# Fitting a nanobody to a bacterial glutaredoxin domain

The target is a bacterial glutaredoxin domain-containing protein. The surface that the nanobody binder covers combines a hydrophobic patch, where a loop runs into a helix, with neighbouring lysines, arginines and small polar residues. All structures and outcomes here are computed, and none rests on a binding measurement.

Target sequence: MSNFKNIVLYRMVTPEKVCPYGLKAKALFEQKGWSFEDNHLKTRAETDAFKAKYNLQTTPLIFIDGKQIGGYSDLLEFLGEK

Starting binder: EVQLVESGGGLVQPGGSLRLSCAASGFTSSIDMMAWYRQAPGKGRELVAGILSSGYPEYADSVKGRFTISRDNAKNTLYLQMNSLRPEDTAVYYCAAVLPSDGDDDDLPQYWGQGTLVTVSS

Computed backbone of the complex, before any changes:
Amino acid sequence: MSNFKNIVLYRMVTPEKVCPYGLKAKALFEQKGWSFEDNHLKTRAETDAFKAKYNLQTTPLIFIDGKQIGGYSDLLEFLGEK
Amino acid sequence: EVQLVESGGGLVQPGGSLRLSCAASGFTSSIDMMAWYRQAPGKGRELVAGILSSGYPEYADSVKGRFTISRDNAKNTLYLQMNSLRPEDTAVYYCAAVLPSDGDDDDLPQYWGQGTLVTVSS
């Protein structure tokens, strides 16, 4: 049973696009019944600035208990799921 | 060849309902996410709703509570039930598909239908 106290998700949600992998991460947390902070990157410019700030190639970005986990694939690996 | 074909558009009075369908054919791999987009005259294309292959949906704030997206994976068909329609919902509605990809997830969907017109007018 997971005992994570602080989950933070950053994902792209703009009028033109919802990030599929960001949505998959949200769906996973809801399936598990885990509370999380759902932070939307609402414009292309905001998303690009965020990716530059964290030196990311893609979104989403997930933190668990202050640790930078990475994206959806990294989340699955961290949880031991496929 | 890959095709997305929308149907169900039409003229409806404010407060009315329509159900859109999108038949997908010719795909050789699973479709990761399907979505409805719309484009009103003189405006940019906007996302209305998306749905993962698992059935998990997400909606634009402007349609939340009024529209319901669904998909039938066995038939490769996407649906949009539109209730409580308003004049501002008037647009051409497009079906779109996103395949599993190692590319940038910020890109627009790779496949699009030709659109179906929804007109909401008194």

Numbering is sequential along each chain, not by an antibody scheme. Each step is compared with the parent, the best design so far.

## Step 1

Problem: Would one expect the P100K/S101T/D105S variant to bind less well than the starting design?

Solution: No, better binding is expected, and it becomes the parent. In CDR3, Lys100 makes no steady contact, while Thr101 hydrogen-bonds to target Tyr21, as the serine's backbone did. Ser105 gives up the aspartate's backbone bond to target Lys17 and its packing against Cys19 and Thr59. These contacts do not readily explain the gain.

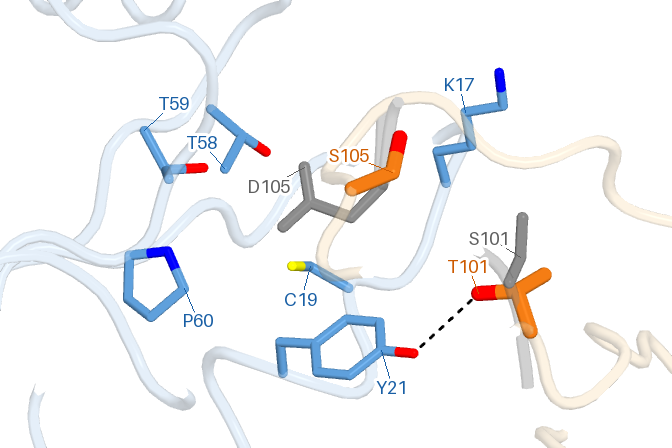
D105S and S101T near target Lys17, Cys19, Tyr21 and Thr59, with old side chains gray, new ones orange and target residues blue. Here and below, any dashes link polar atoms that lie close in one sampled model; only those that persist from model to model count as bonds in the text.

## Step 2

Problem: What consequence does L108P have for predicted binding?

Solution: It becomes weaker, so the parent stays. CDR3 Leu108 makes a backbone hydrogen bond to target Lys17, which proline only grazes. Proline's rigid ring and missing amide hydrogen probably rule out that bond.

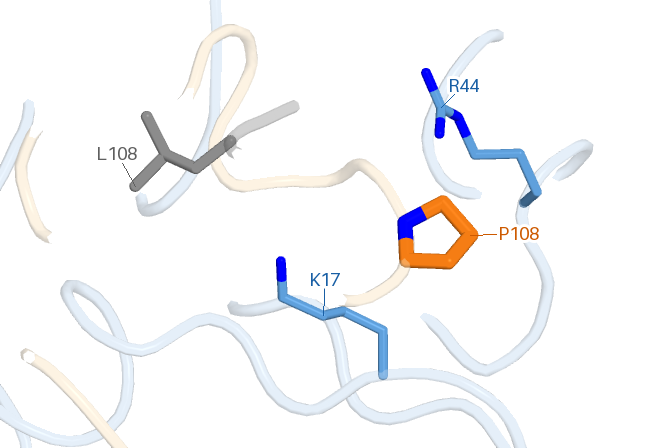
L108P near target Lys17 and Arg44, with the parent overlaid on the new pose.

## Step 3

Problem: Does D104N/D106H/D107G enhance modelled binding?

Solution: No, it reduces it, and the parent stands. These CDR3 mutations remove three negative charges. Binder residue 104 moves from target Tyr21 and Ser73 to Thr58, while residues 106 and 107 lose salt bridges to target Lys17, Arg44 and Lys51. This basic region seems to prefer an acidic loop.

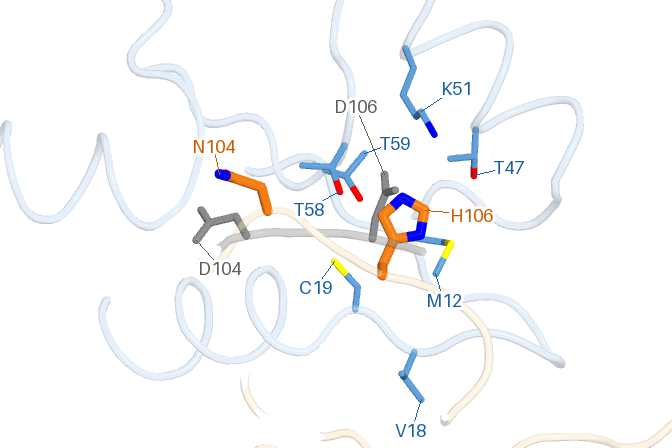
D106H and D104N near target Met12, Cys19, Lys51 and Thr58.

## Step 4

Problem: Is L52D/D104I/D106S predicted to be affinity-enhancing, affinity-reducing or neutral?

Solution: Strongly affinity-reducing in the prediction, so it is dropped. The variant cannot be placed reliably on the target. In the parent, CDR2 Leu52 rests against target Pro20, Leu23 and Lys24, and both CDR3 aspartates make hydrogen bonds. Putting charge on a hydrophobic patch while removing polar anchors is a plausible cause.

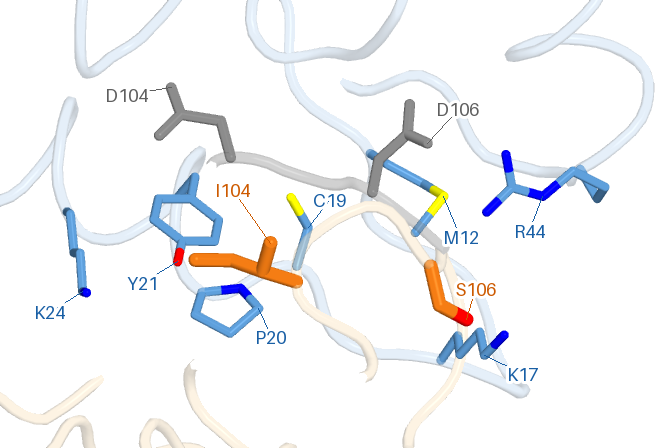
D106S and D104I overlaid on the parent's pose, near target Met12, Tyr21 and Arg44.

## Step 5

Problem: Is weaker binding predicted for E58Y than for the parent?

Solution: Yes, much weaker binding is predicted, and the parent stays. CDR2 Glu58 forms salt bridges with target Arg11 and Lys26, whereas tyrosine lies against target Val13, Val18 and Leu23. Binder Met33 also loses its hold on those last two residues, suggesting that the bulky ring disturbs neighbouring packing.

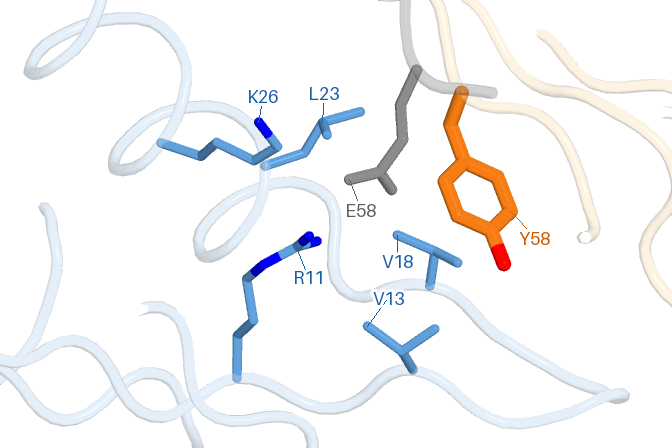
E58Y among target Arg11, Val13, Val18, Leu23 and Lys26.

## Step 6

Problem: What does S30R/V98T/L108G do to computed binding?

Solution: It strengthens it, and this variant becomes the parent. CDR1 position 30 has no lasting contact before or after. In CDR3, Thr98 touches target Pro20 more lightly than valine did, and Gly108 keeps the backbone bond to target Lys17. Glycine may relax the loop, but no single mutation can be credited.

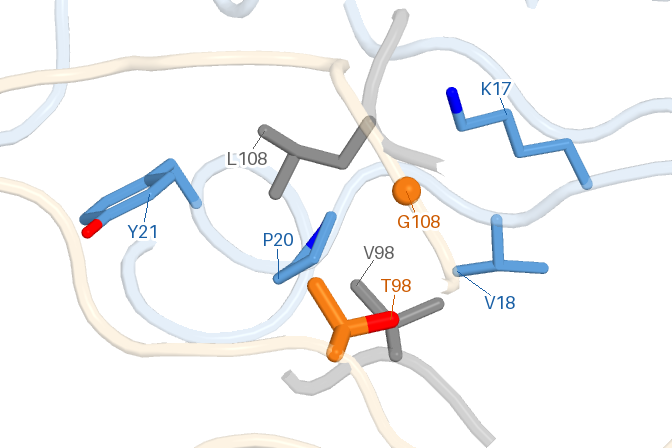
L108G and V98T near target Lys17 and Pro20.

## Step 7

Problem: Does T98L/D104N/D107T enhance predicted binding?

Solution: No, it greatly reduces it, so the parent remains. In CDR3, Leu98 packs against target Pro20, and residue 107 still only brushes target Lys17. Asn104, however, loses the aspartate's hydrogen bonds to target Tyr72 and Ser73. Backbone amides near a helix start often welcome a carboxylate, which may explain part of the loss.

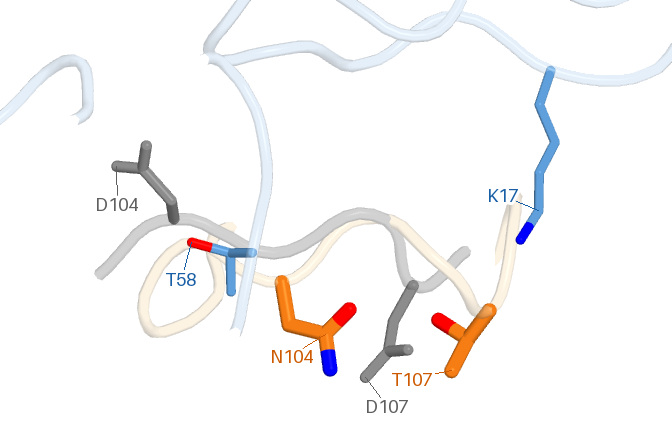
D104N and D107T near target Lys17 and Thr58, with the parent overlaid on the new pose.

## Step 8

Problem: Classify S105W/D106I/D107Y as raising, lowering or preserving predicted affinity.

Solution: It lowers predicted affinity sharply and is discarded. CDR3 Ile106 cannot make the aspartate's salt bridges to target Arg44 and Lys51, and neither new aromatic ring finds a firm contact. Large hydrophobic groups appear ill suited to this polar region.

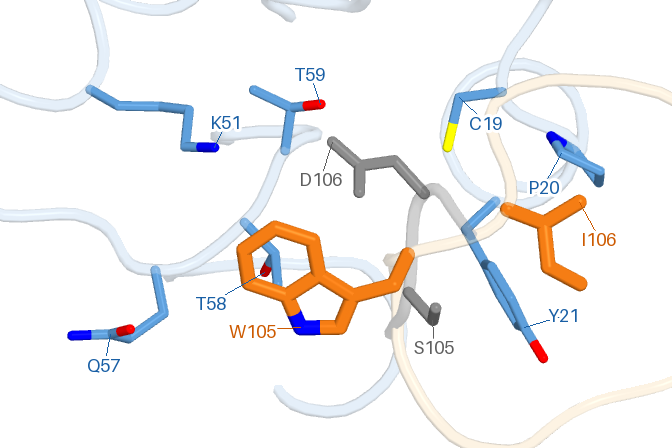
D106I and S105W near target Cys19, Tyr21, Lys51 and Thr58.

## Step 9

Problem: Would one expect M33G to bind less well than the parent?

Solution: Yes, far weaker binding is expected, so methionine stays. CDR1 Met33 covers target Val18 and Pro20, while glycine has no side chain to reach them. This lone mutation probably leaves a gap over the hydrophobic patch.

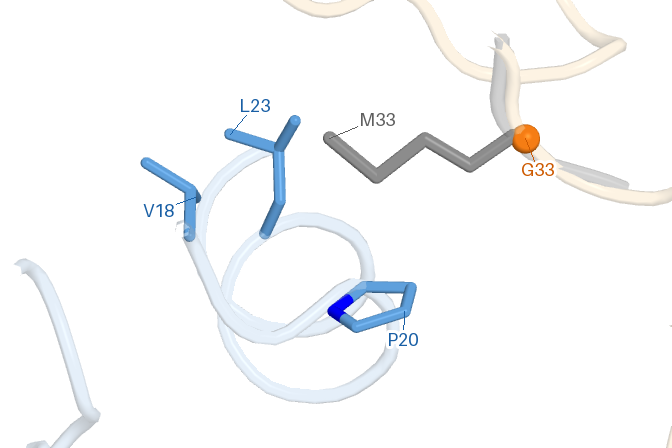
M33G beside target Val18, Pro20 and Leu23.

## Step 10

Problem: What consequence does G103K have for modelled binding?

Solution: Essentially none, and the parent is kept. CDR3 Gly103 bonds through its backbone to target Tyr21, whereas lysine merely skims target Tyr21 and Ser73. That bond seems dispensable.

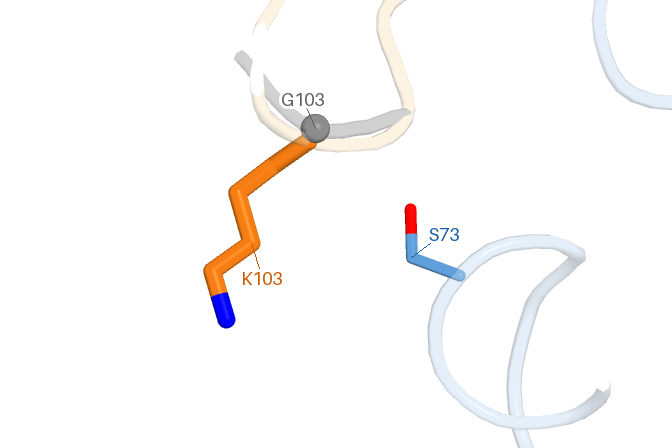
G103K near target Ser73.

## Step 11

Problem: Does Y56S/S105R/D106G enhance computed binding?

Solution: No, it reduces it greatly, and the variant is dropped. CDR2 Ser56 loses the tyrosine's packing along the target helix and its hydrogen bond to target Glu30. In CDR3, Arg105 contributes little contact, and Gly106 forfeits the salt bridges to target Arg44 and Lys51. This step alone cannot separate those losses.

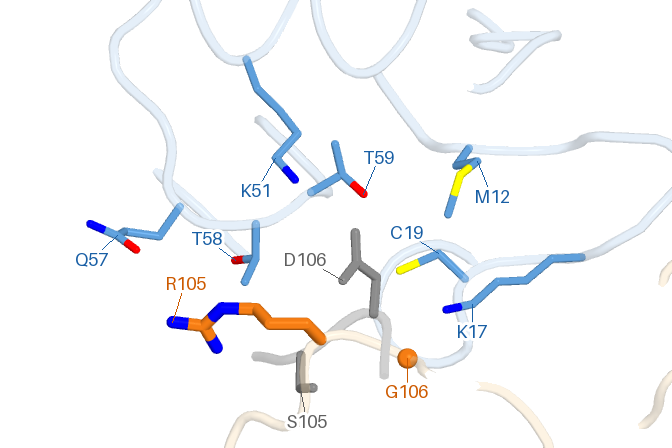
D106G and S105R near target Lys17, Lys51 and Thr58.

## Step 12

Problem: Classify the predicted effect of E58S as affinity-enhancing, affinity-reducing or neutral.

Solution: About neutral, so the parent stays. CDR2 Ser58 still touches target Leu23 but lacks the salt bridges to target Arg11 and Lys26. Their loss costs little here, which points to bulk as the trouble with tyrosine in step 5.

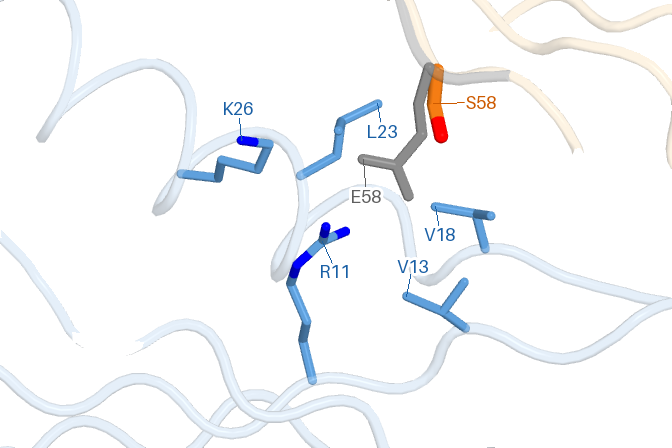
E58S near target Arg11, Leu23 and Lys26.

## Step 13

Problem: Is the Y56N variant expected to bind less well than the parent?

Solution: No, comparable binding is predicted, and the parent is retained. CDR2 Tyr56 spans target Leu23, Lys26, Ala27 and Glu30, while asparagine packs only against Ala27. The ring appears optional, so the loss in step 11 may owe more to CDR3.

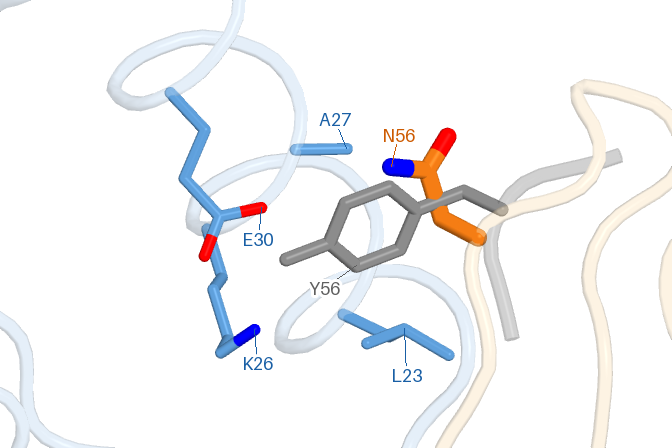
Y56N beside target Leu23, Lys26, Ala27 and Glu30.

## Step 14

Problem: What does P109R do to predicted binding?

Solution: It strengthens it, making this variant the parent. Neither residue at this CDR3 position holds a target contact, so the effect is presumably indirect, perhaps through loop shape. Binder Met33 gains packing against target Leu23, and framework Tyr37 trades a hydrogen bond to the backbone of target Glu16 for one to Val18.

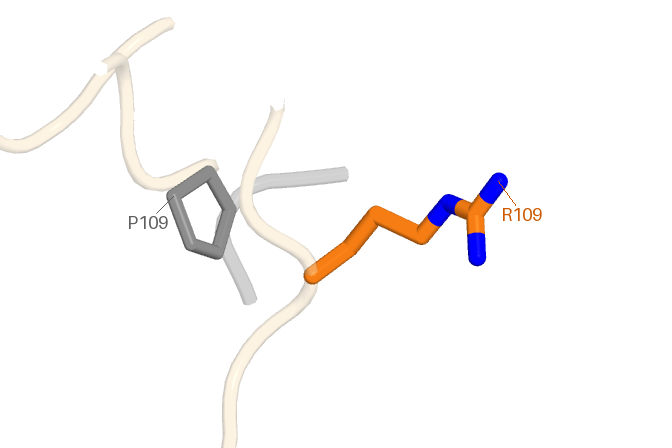
P109R, with no target residue near enough to draw.

## Step 15

Problem: Does L52F/E58L/D104P enhance modelled binding?

Solution: No, it reduces it severely, and the parent stays. No trustworthy bound arrangement emerges. In CDR2, Phe52 may crowd target Pro20, Leu23 and Lys24, and Leu58 cannot form salt bridges. CDR3 Pro104 lacks the carboxylate that bonded to target Ser73.

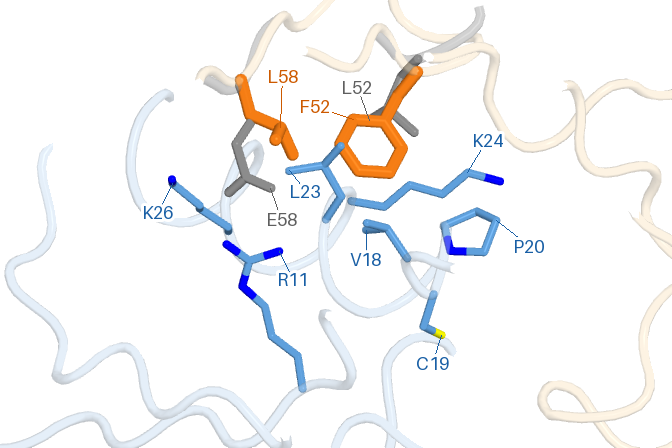
L52F and E58L overlaid on the parent's pose, near target Arg11, Pro20, Leu23 and Lys26.

## Step 16

Problem: Classify D32N/L52G/T98V as raising, lowering or preserving predicted affinity.

Solution: It lowers predicted affinity greatly and is set aside. The variant's placement is too uncertain to read contacts from. CDR1 Asn32 lacks the charge that paired with target Lys24, and CDR2 Gly52 removes leucine's packing. Either seems a likelier cause than restoring CDR3 Val98, which previously sat against target Pro20.

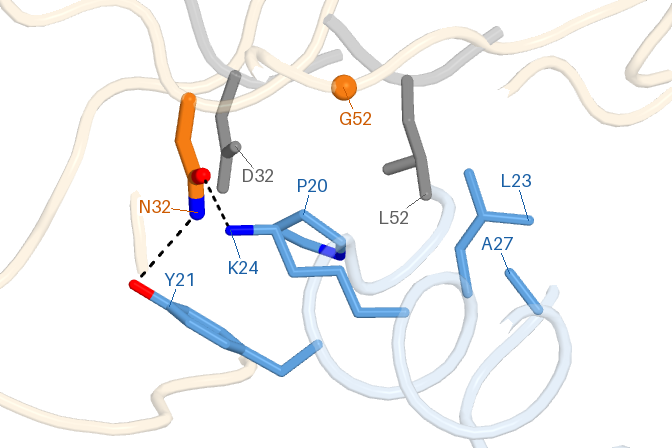
D32N and L52G near target Pro20, Leu23 and Lys24.

## What this target wants from a binder

The best design comes from step 14 and carries S30R, V98T, P100K, S101T, D105S, L108G and P109R. It is predicted to bind far better than the start, with a confidently modelled interface.

Final binder: EVQLVESGGGLVQPGGSLRLSCAASGFTSRIDMMAWYRQAPGKGRELVAGILSSGYPEYADSVKGRFTISRDNAKNTLYLQMNSLRPEDTAVYYCAATLKTDGDSDDGRQYWGQGTLVTVSS

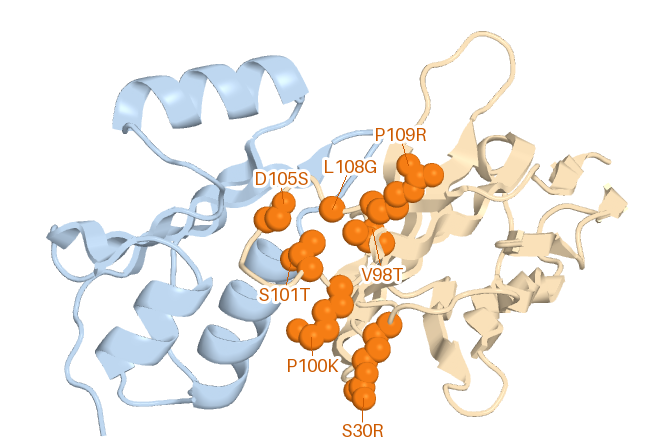
The final complex, with the target pale blue, the binder pale orange and side chains that differ from the start as orange spheres.

The predictions favor medium-sized hydrophobic side chains over target Val18, Pro20 and Leu23, supplied by binder Met33 and Leu52. They also favor two acidic CDR3 anchors: Asp104 at target Ser73, and Asp106 at target Arg44 and Lys51. Binder Asp32 may add a third at target Lys24. Of these, only Met33 is tested alone; the evidence for the others comes from combined mutations.

The modelled interface tolerates binder Asn56, Ser58 or Lys103 individually, and improves with arginine replacing proline at 109. The predictions argue against proline at 108, tyrosine at 58, stripping away the hydrophobic cover, and neutralizing the acidic anchors.